# Point mutations in a minibinder against a Crp/Fnr family regulator

The target was a Crp/Fnr family transcriptional regulator from Acidobacteriota.

Target sequence: MSTNQAARPPTANRILNALTRAEYEHLSSYLEPVNLSVGEVLCRADQTLRHVFFPTRGTVSVVSVFADGGTVEVGMVGNEGMFGVCAFLGSITSPLEAIVQLRGDGLRMHAEVLKKEFKKGGHLQDLLLRYTQAFLLQVAQTAACNRAHPITGRLARWLLMCQDRAHSTELELTHEAITLMLGTRRAGVTVSAGQLQDKGVISYRRGQISIIDRAGLEAMSCACYPLMKKEFDRLVGSHGYAR

Starting binder sequence: GRRDEEDRIIEQMFRLVKEFQKLFARYRDSARDPEKRRRALEELQELAREVHEALRRVARSMRRR

In silico complex, binder last:
């Protein structure tokens, strides 16, 4: 295991990469490396938000938690973004829970530190608000997609979003995880994954999805995927965040 | 019905996101006016909270299907 900075994953967090030199020099001492283990709860709904998280590998599922303990995914965060925007939007509690969906790594910072730096205004404030706008659009579009589009197209979209953030064609995903993320029944996931596999675009086994044909998967996705990607690139720019 | 309710809440979410976009433009245009910028930020904070609440209602309805 390597700990030097040059050996860290090549997919650094894009928000942190977009900081000015002065901002990064100031904030770097507050950033703590963390592992992102599948199933780990980074923040419970309606509890104090102690840290914000900047993934570098893997994904964090942002979920709504109900009184009966059930969850539905409302957003996805990988190295393009962060979890914890409520820290600088006027709340010390998160209305949503953050759970690691795909294993990886990231950096965390005390929420109060980011809130204090956000209040200074300037480039950091603008950058974080641009990400917030993109994230809220992802959330709204995901809800609309889940309401209006067939399960197979939604699964294709979701897998593409996972691949984009995990930077891998190999995704450690179970039927249960997919069921929870898409807000549908397990039988529907099984049929839809089978349809994608029959087309040769994925290979689906217990606990594992391999993306075989990315272009084919895009062709089977609902139109929401390119719309969300286009809007994200428009709001946060492709050159600073695209790497 | 439940499907109609979900549709109304989703439409509300998109309206709130559009309002966020408009306020964000005002926030950017207010770079040299700290008081206008502060007020725009407070409104953005409220809109984000409203989006999250609407999302919670839709997600709950979808889960019970």
């Amino acid at each position: 295991m390597s700990t030097n900075q040059a050996a860290r994953p090549p997919t650094a967090n894009r928000i942190l990469n977009a900081l000015t030199r002065a901002e990064y020099e100031h904030l770097s001492s507050y950033l703590e490396p963390v592992n992102l283990s599948v199933g780990e709860v980074l923040c419970r709904a309606d509890q104090t938000l102690r840290h914000v998280f900047f993934p570098t590998r893997g994904t964090v599922s942002v979920v709504s938690v109900f009184a009966d303990g059930g969850t539905v995914e409302v957003g996805m965060v990988g190295n393009e973004g962060m979890f914890g925007v409520c820290a600088f939007l006027g709340s010390i509690t998160s209305p949503l829970e953050a759970i690691v969906q795909l294993r990886g790594d990231g950096l965390r910072m005390h929420a109060e530190v980011l809130k204090k730096e956000f209040k200074k205004g300037g480039h950091l404030q603008d950058l974080l608000l641009r990400y917030t706008q993109a994230f809220l659009l992802q959330v709204a579009q995901t809800a609309a997609c889940n309401r209006a589009h067939p399960i197979t197209g939604r699964l294709a979209r979701w897998l593409l979003m996972c691949q984009d953030r995990a930077h891998s064609t190999e995704l450690e995903l179970t039927h249960e995880a997919i069921t929870l993320m898409l807000g549908t029944r397990r039988a529907g996931v099984t049929v839809s994954a089978g349809q994608l596999q029959d087309k040769g675009v994925i290979s689906y086994r217990r606990g594992q999805i391999s993306i075989i044909d990315r272009a084919g998967l895009e062709a089977m996705s609902c139109a929401c995927y390119p719309l969300m990607k286009k809007e994200f690139d428009r709001l946060v720019g492709s050159h600073g965040y695209a790497r | 019905g439940r499907r109609d309710e979900e549709d109304r809440i989703i439409e509300q979410m998109f309206r709130l996101v559009k309002e966020f976009q408009k306020l964000f433009a005002r926030y950017r245009d207010s770079a040299r006016d700290p008081e206008k910028r502060r007020r725009a930020l407070e409104e953005l904070q409220e809109l984000a909270r409203e989006v999250h609440e609407a999302l919670r209602r839709v997600a709950r309805s979808m889960r019970r299907r």

The effect of each mutation was inferred from predicted complexes, so structures and outcomes alike were computed, not measured.

Trial 1. With I10→L, in helix 1, the binder was predicted to bind less avidly than the starting design, which remained the reference (the best design so far). Both isoleucine and leucine lay against target A143, A144 and R147, so the contacts did not explain the loss. The two are equal in size but branch at different carbons, and branching next to the backbone may have suited this alanine-lined surface better.

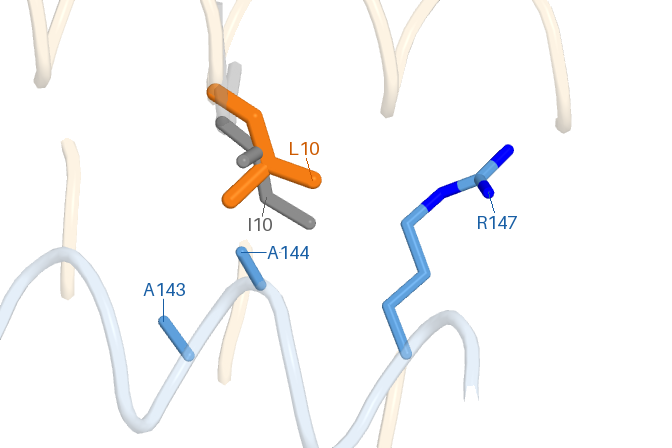
Binder I10→L beside target A143, A144 and R147, with the old side chain in gray, the new one in orange and target residues in blue. The close-ups each come from a single predicted structure, whose polar contacts are dashed; the description keeps to bonds found in a majority of the models.

Trial 2. The mutation R63→L, near the end of binder helix 2, left predicted target engagement comparable to that of the reference. Arginine had rested on target F66, G70 and V72, and leucine kept these partners while adding T71. A nonpolar side chain could apparently stand in for the aliphatic stem of arginine, though without advantage. The mutation was not kept.

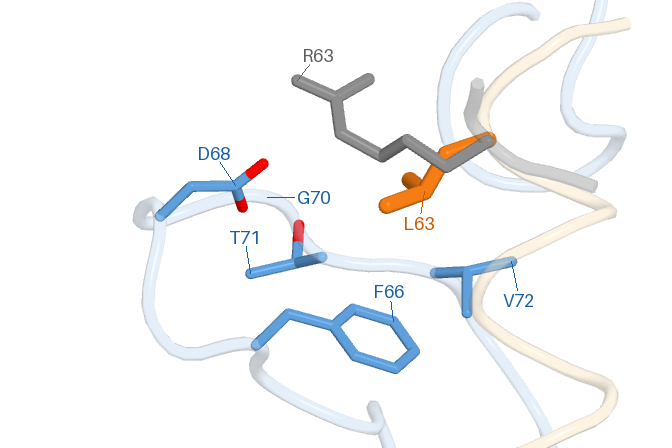
Binder R63→L with target F66, D68, G70, T71 and V72.

Trial 3. The modelled affinity of the F14→S variant, set against the reference, came out behind. In binder helix 1, the phenylalanine ring had covered target A140, Q141 and A144, whereas serine made no lasting contact. Small alanine side chains leave room for a large group to lie against a helix, and uncovering this patch probably caused the loss. A new contact between binder M62 and target V72 did not compensate, and F14 was retained.

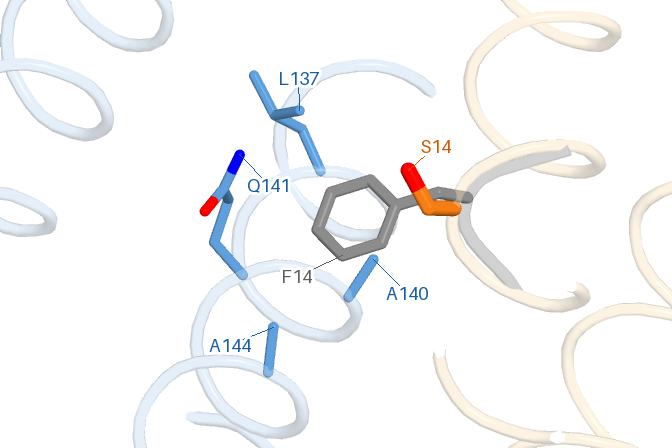
Binder F14→S with target L137, A140, Q141 and A144.

Trial 4. When Y27→N was introduced into binder helix 1, the reference was expected to remain the better binder. Tyrosine had hydrogen-bonded to target Q125 and leaned on Q125 and L129. Asparagine, although also able to form hydrogen bonds, only grazed them, suggesting that the reach of the ring mattered. Binder L41 also lost target L129, and binder Q45 its bond to the target F88 backbone. Binder F24 and M62 gained contacts with target D126 and V72, respectively, but the mutation was discarded.

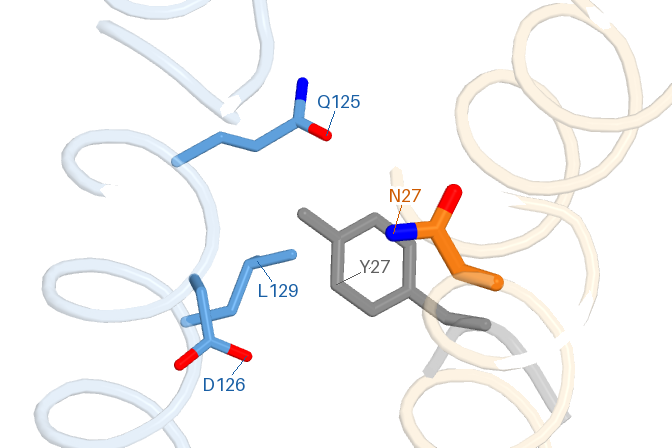
Binder Y27→N with target Q125, D126 and L129.

Trial 5. With Q45→I, in helix 2, the binder was predicted to bind much as before. Isoleucine preserved the contact with target L89 but could not reproduce the hydrogen bond from glutamine to the target F88 backbone. Elsewhere, binder L41 reached target Q125, and binder M62 reached target V72. Either the bond contributed little or these gains offset it. The reference was unchanged.

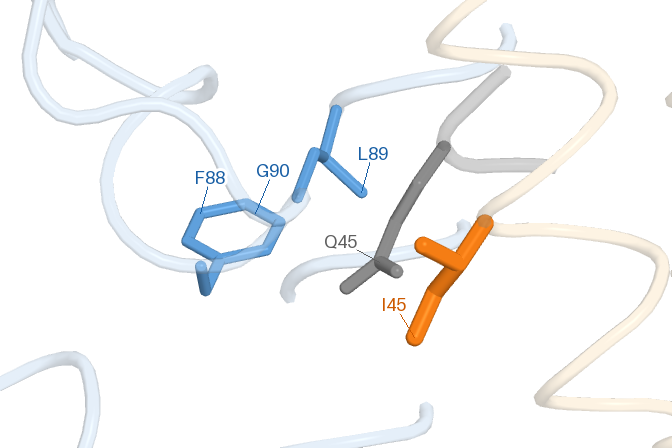
Binder Q45→I with target F88, L89 and G90.

Trial 6. The effect of M62→V on computed target engagement was negligible relative to the reference. Methionine, near the end of binder helix 2, had extended to target N146, while the shorter valine found no stable partner. That contact therefore appeared dispensable, but removing it brought no benefit, and M62 stayed.

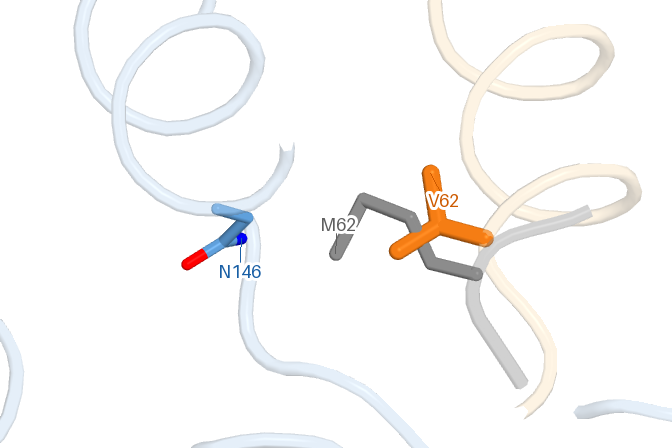
Binder M62→V with target N146.

Trial 7. The predicted affinity of the L44→K variant came out far behind that of the reference. Leucine, in binder helix 2, had only brushed target L129, yet the lysine variant could not be placed reliably on the target, leaving no new contacts to interpret. One possibility was that L44 helped hold the two binder helices together, and that a charge was poorly tolerated in these nonpolar surroundings. The mutation was rejected.

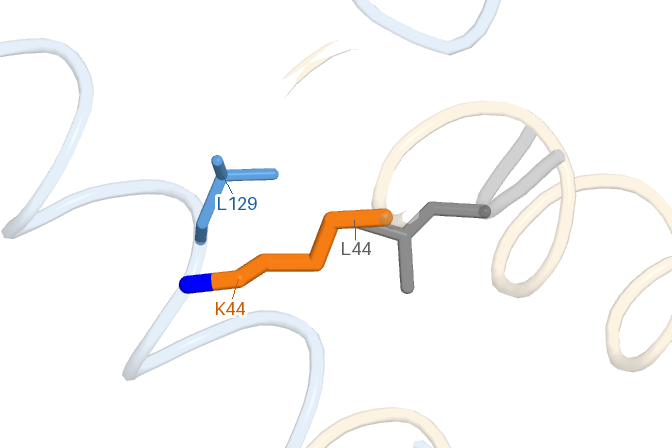
Binder L44→K with target L129.

Trial 8. When R37→L was made in binder helix 2, the reference was predicted to be the better binder by a wide margin. Arginine had made only glancing contact with target Q125, and leucine made none that persisted. So small a difference did not account for the result. The positive charge may have favored the approach to the target or supported the binder's own fold. R37 was retained.

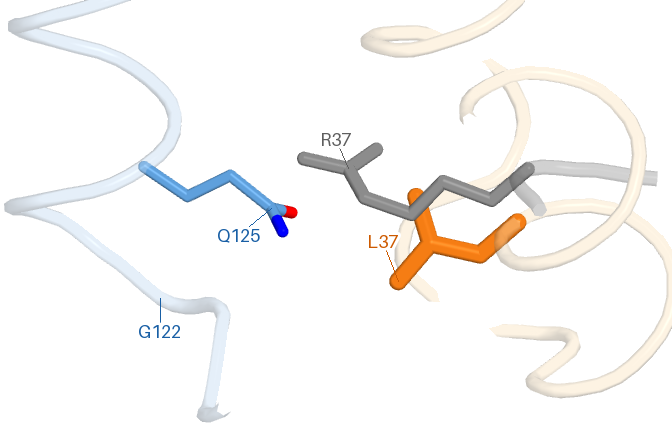
Binder R37→L with target G122 and Q125.

Trial 9. With R3→L, at the start of helix 1, the binder was expected to hold the target about as well as before. Leucine removed a positive charge close to target R147 while keeping both the packing and the backbone hydrogen bond with that residue. Binder L41 and L55 gained target Q125 and L96, respectively, and binder R63 lost target F66. The neighboring like charges had seemingly cost little, and the mutation was not adopted.

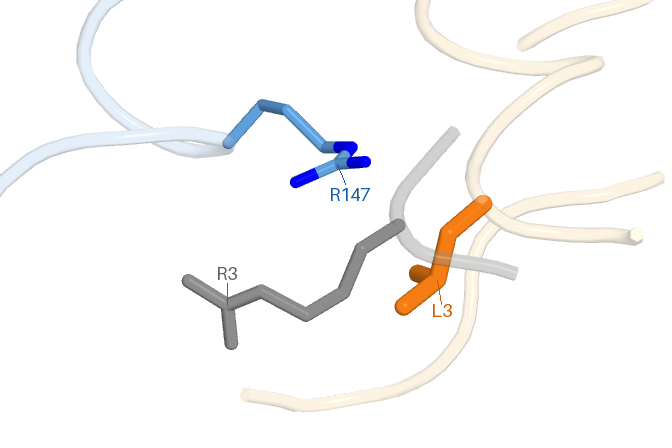
Binder R3→L with target R147.

Trial 10. The mutation L55→N, in binder helix 2, greatly improved predicted target engagement relative to the reference. Leucine had touched target V74 and V139, and in this model asparagine kept only V139. Binder F14 gained target L137 and binder A48 gained target L136, while binder H52 lost target P95. The local contacts did not explain why a polar residue did so well beside valines. It may have allowed both binder helices to settle differently against the target helix bearing L136 and L137. This variant became the reference.

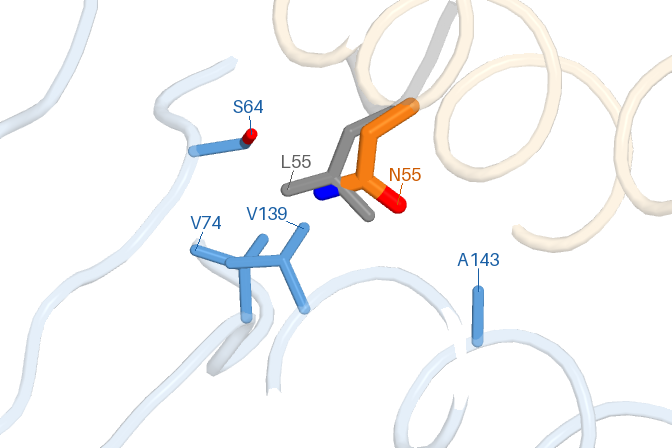
Binder L55→N with target S64, V74, V139 and A143.

Trial 11. The computed affinity of the H52→F variant, set against the new reference, came out ahead. In that reference, the histidine in binder helix 2 lay against target L96 and L136. Phenylalanine kept both and also reached V85, P95 and F135, probably because its larger, nonpolar ring better filled this hydrophobic pocket. In addition, target D126 gained a hydrogen bond from binder Y27 and a salt bridge with binder R37, and binder A48 met target L89. The variant, carrying both N55 and F52, became the reference.

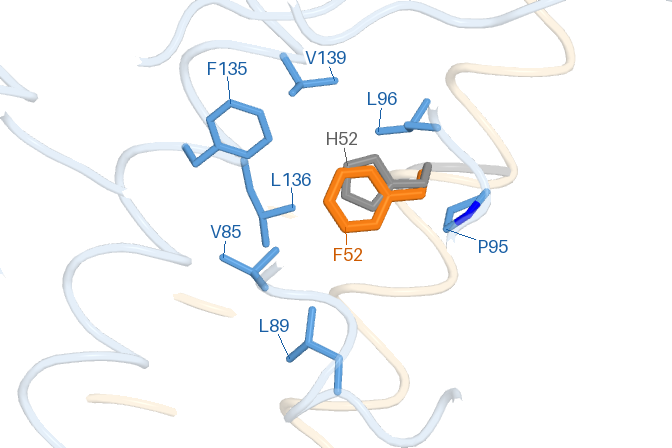
Binder H52→F with target V85, L89, P95, L96, F135, L136 and V139.

Trial 12. When R63→F was added in binder helix 2, the reference was matched in predicted binding. In the current reference, arginine touched target F66 and formed a salt bridge with target D68. Phenylalanine kept F66 and exchanged the salt bridge for contacts with target V72, N146 and G183, while binder R56 no longer rested on target P95. As with leucine in trial 2, wider nonpolar contact here seemed to offer no net gain. R63 stayed.

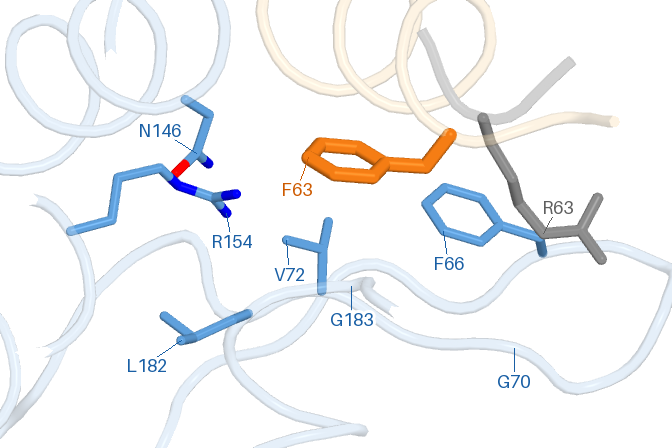
Binder R63→F with target F66, G70, V72, N146, R154, L182 and G183.

Trial 13. With Q45→K, in helix 2, the binder was predicted to bind about as avidly as the reference. Lysine remained against target L89 but gave up the hydrogen bond to the target F88 backbone. Binder R49 also lost its bond to the target L89 backbone, while binder F24 gained target D126. Together with trial 5, this suggested that quite different side chains could serve here, each offering some aliphatic surface to L89. The mutation was not kept.

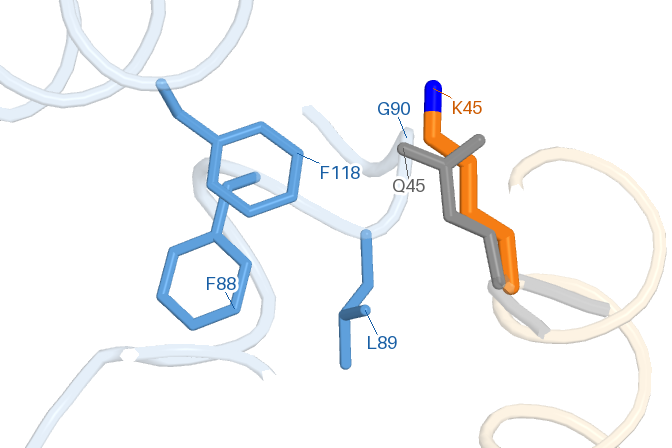
Binder Q45→K with target F88, L89, G90 and F118.

Trial 14. The mutation V58→F, in binder helix 2, gave modelled target engagement comparable to that of the reference. Valine had scarcely reached target A143, whereas phenylalanine lay against A143 and R147, and binder M62 gained target V72. However, the backbone hydrogen bond between binder R3 and target R147 disappeared, as did the polar links from binder Y27 and R37 to target D126. Gains and losses may have cancelled, and V58 was retained.

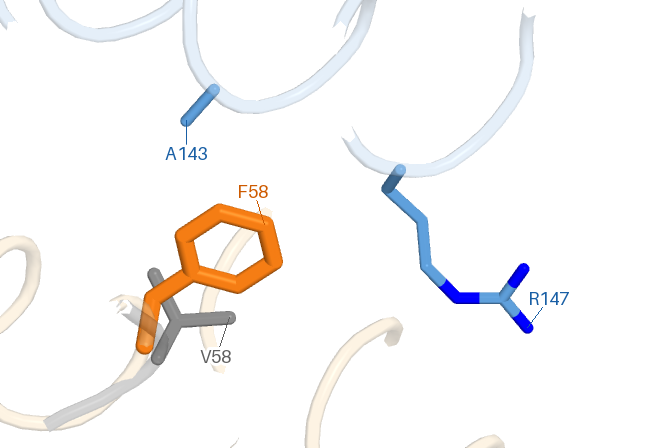
Binder V58→F with target A143 and R147.

Trial 15. The predicted affinity of the I10→V variant came out even with that of the reference. Isoleucine, in binder helix 1, had contacted target A143, A144 and R147, of which valine kept only A144. Binder R60 also lost target F66. Since leucine had kept these helix 1 contacts yet fared worse, the β-branched shape shared by valine and isoleucine may have mattered more than size, although the two trials had different references. The mutation was not adopted.

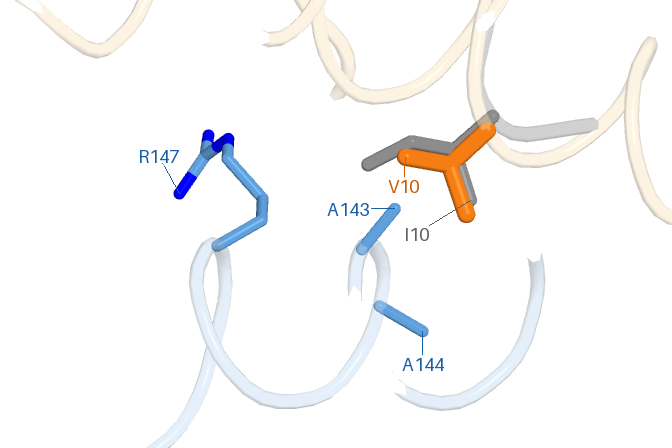
Binder I10→V with target A143, A144 and R147.

The best design overall carried L55→N and H52→F. It was predicted to bind far better than the starting design, and its interface was modelled with confidence.

Final binder sequence: GRRDEEDRIIEQMFRLVKEFQKLFARYRDSARDPEKRRRALEELQELAREVFEANRRVARSMRRR

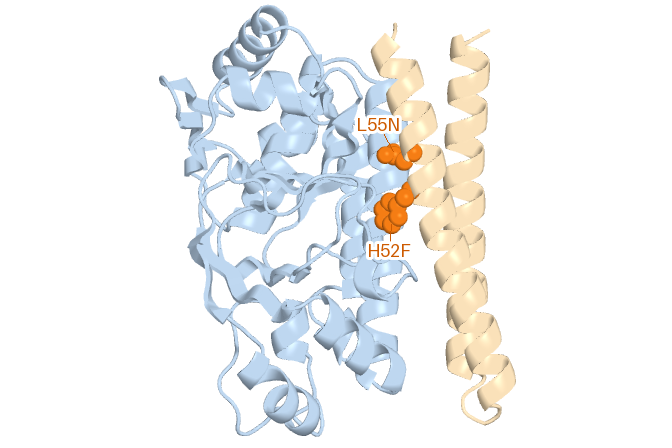
The whole final complex, with the target in pale blue, the binder in pale orange and the side chains from H52→F and L55→N as orange spheres.

Overall, the predictions favored a largely nonpolar binder face along the target helix from L129 to A144, supplied by binder I10, M13, F14, V17, F20 and F24. Among the residues tried, they preferred a β-branched side chain at binder position 10 and aromatic rings at 14 and 27. In binder helix 2, they favored phenylalanine at 52, in the pocket formed by target V85, P95, L96, F135 and L136, and asparagine over leucine at 55. Polar contacts flanked this core: binder Y27 and R37 met target D126, while the untested binder E6 and D7 paired with target R147, and binder R56 with target D46.

The predictions disfavored leucine at binder position 10, small polar replacements at 14 and 27, and especially lysine at 44 or leucine at 37, even though the original residues at these last two sites had hardly touched the target when mutated. Binder positions 3, 45, 58, 62 and 63 tolerated the mutations tried, but none of these raised predicted affinity.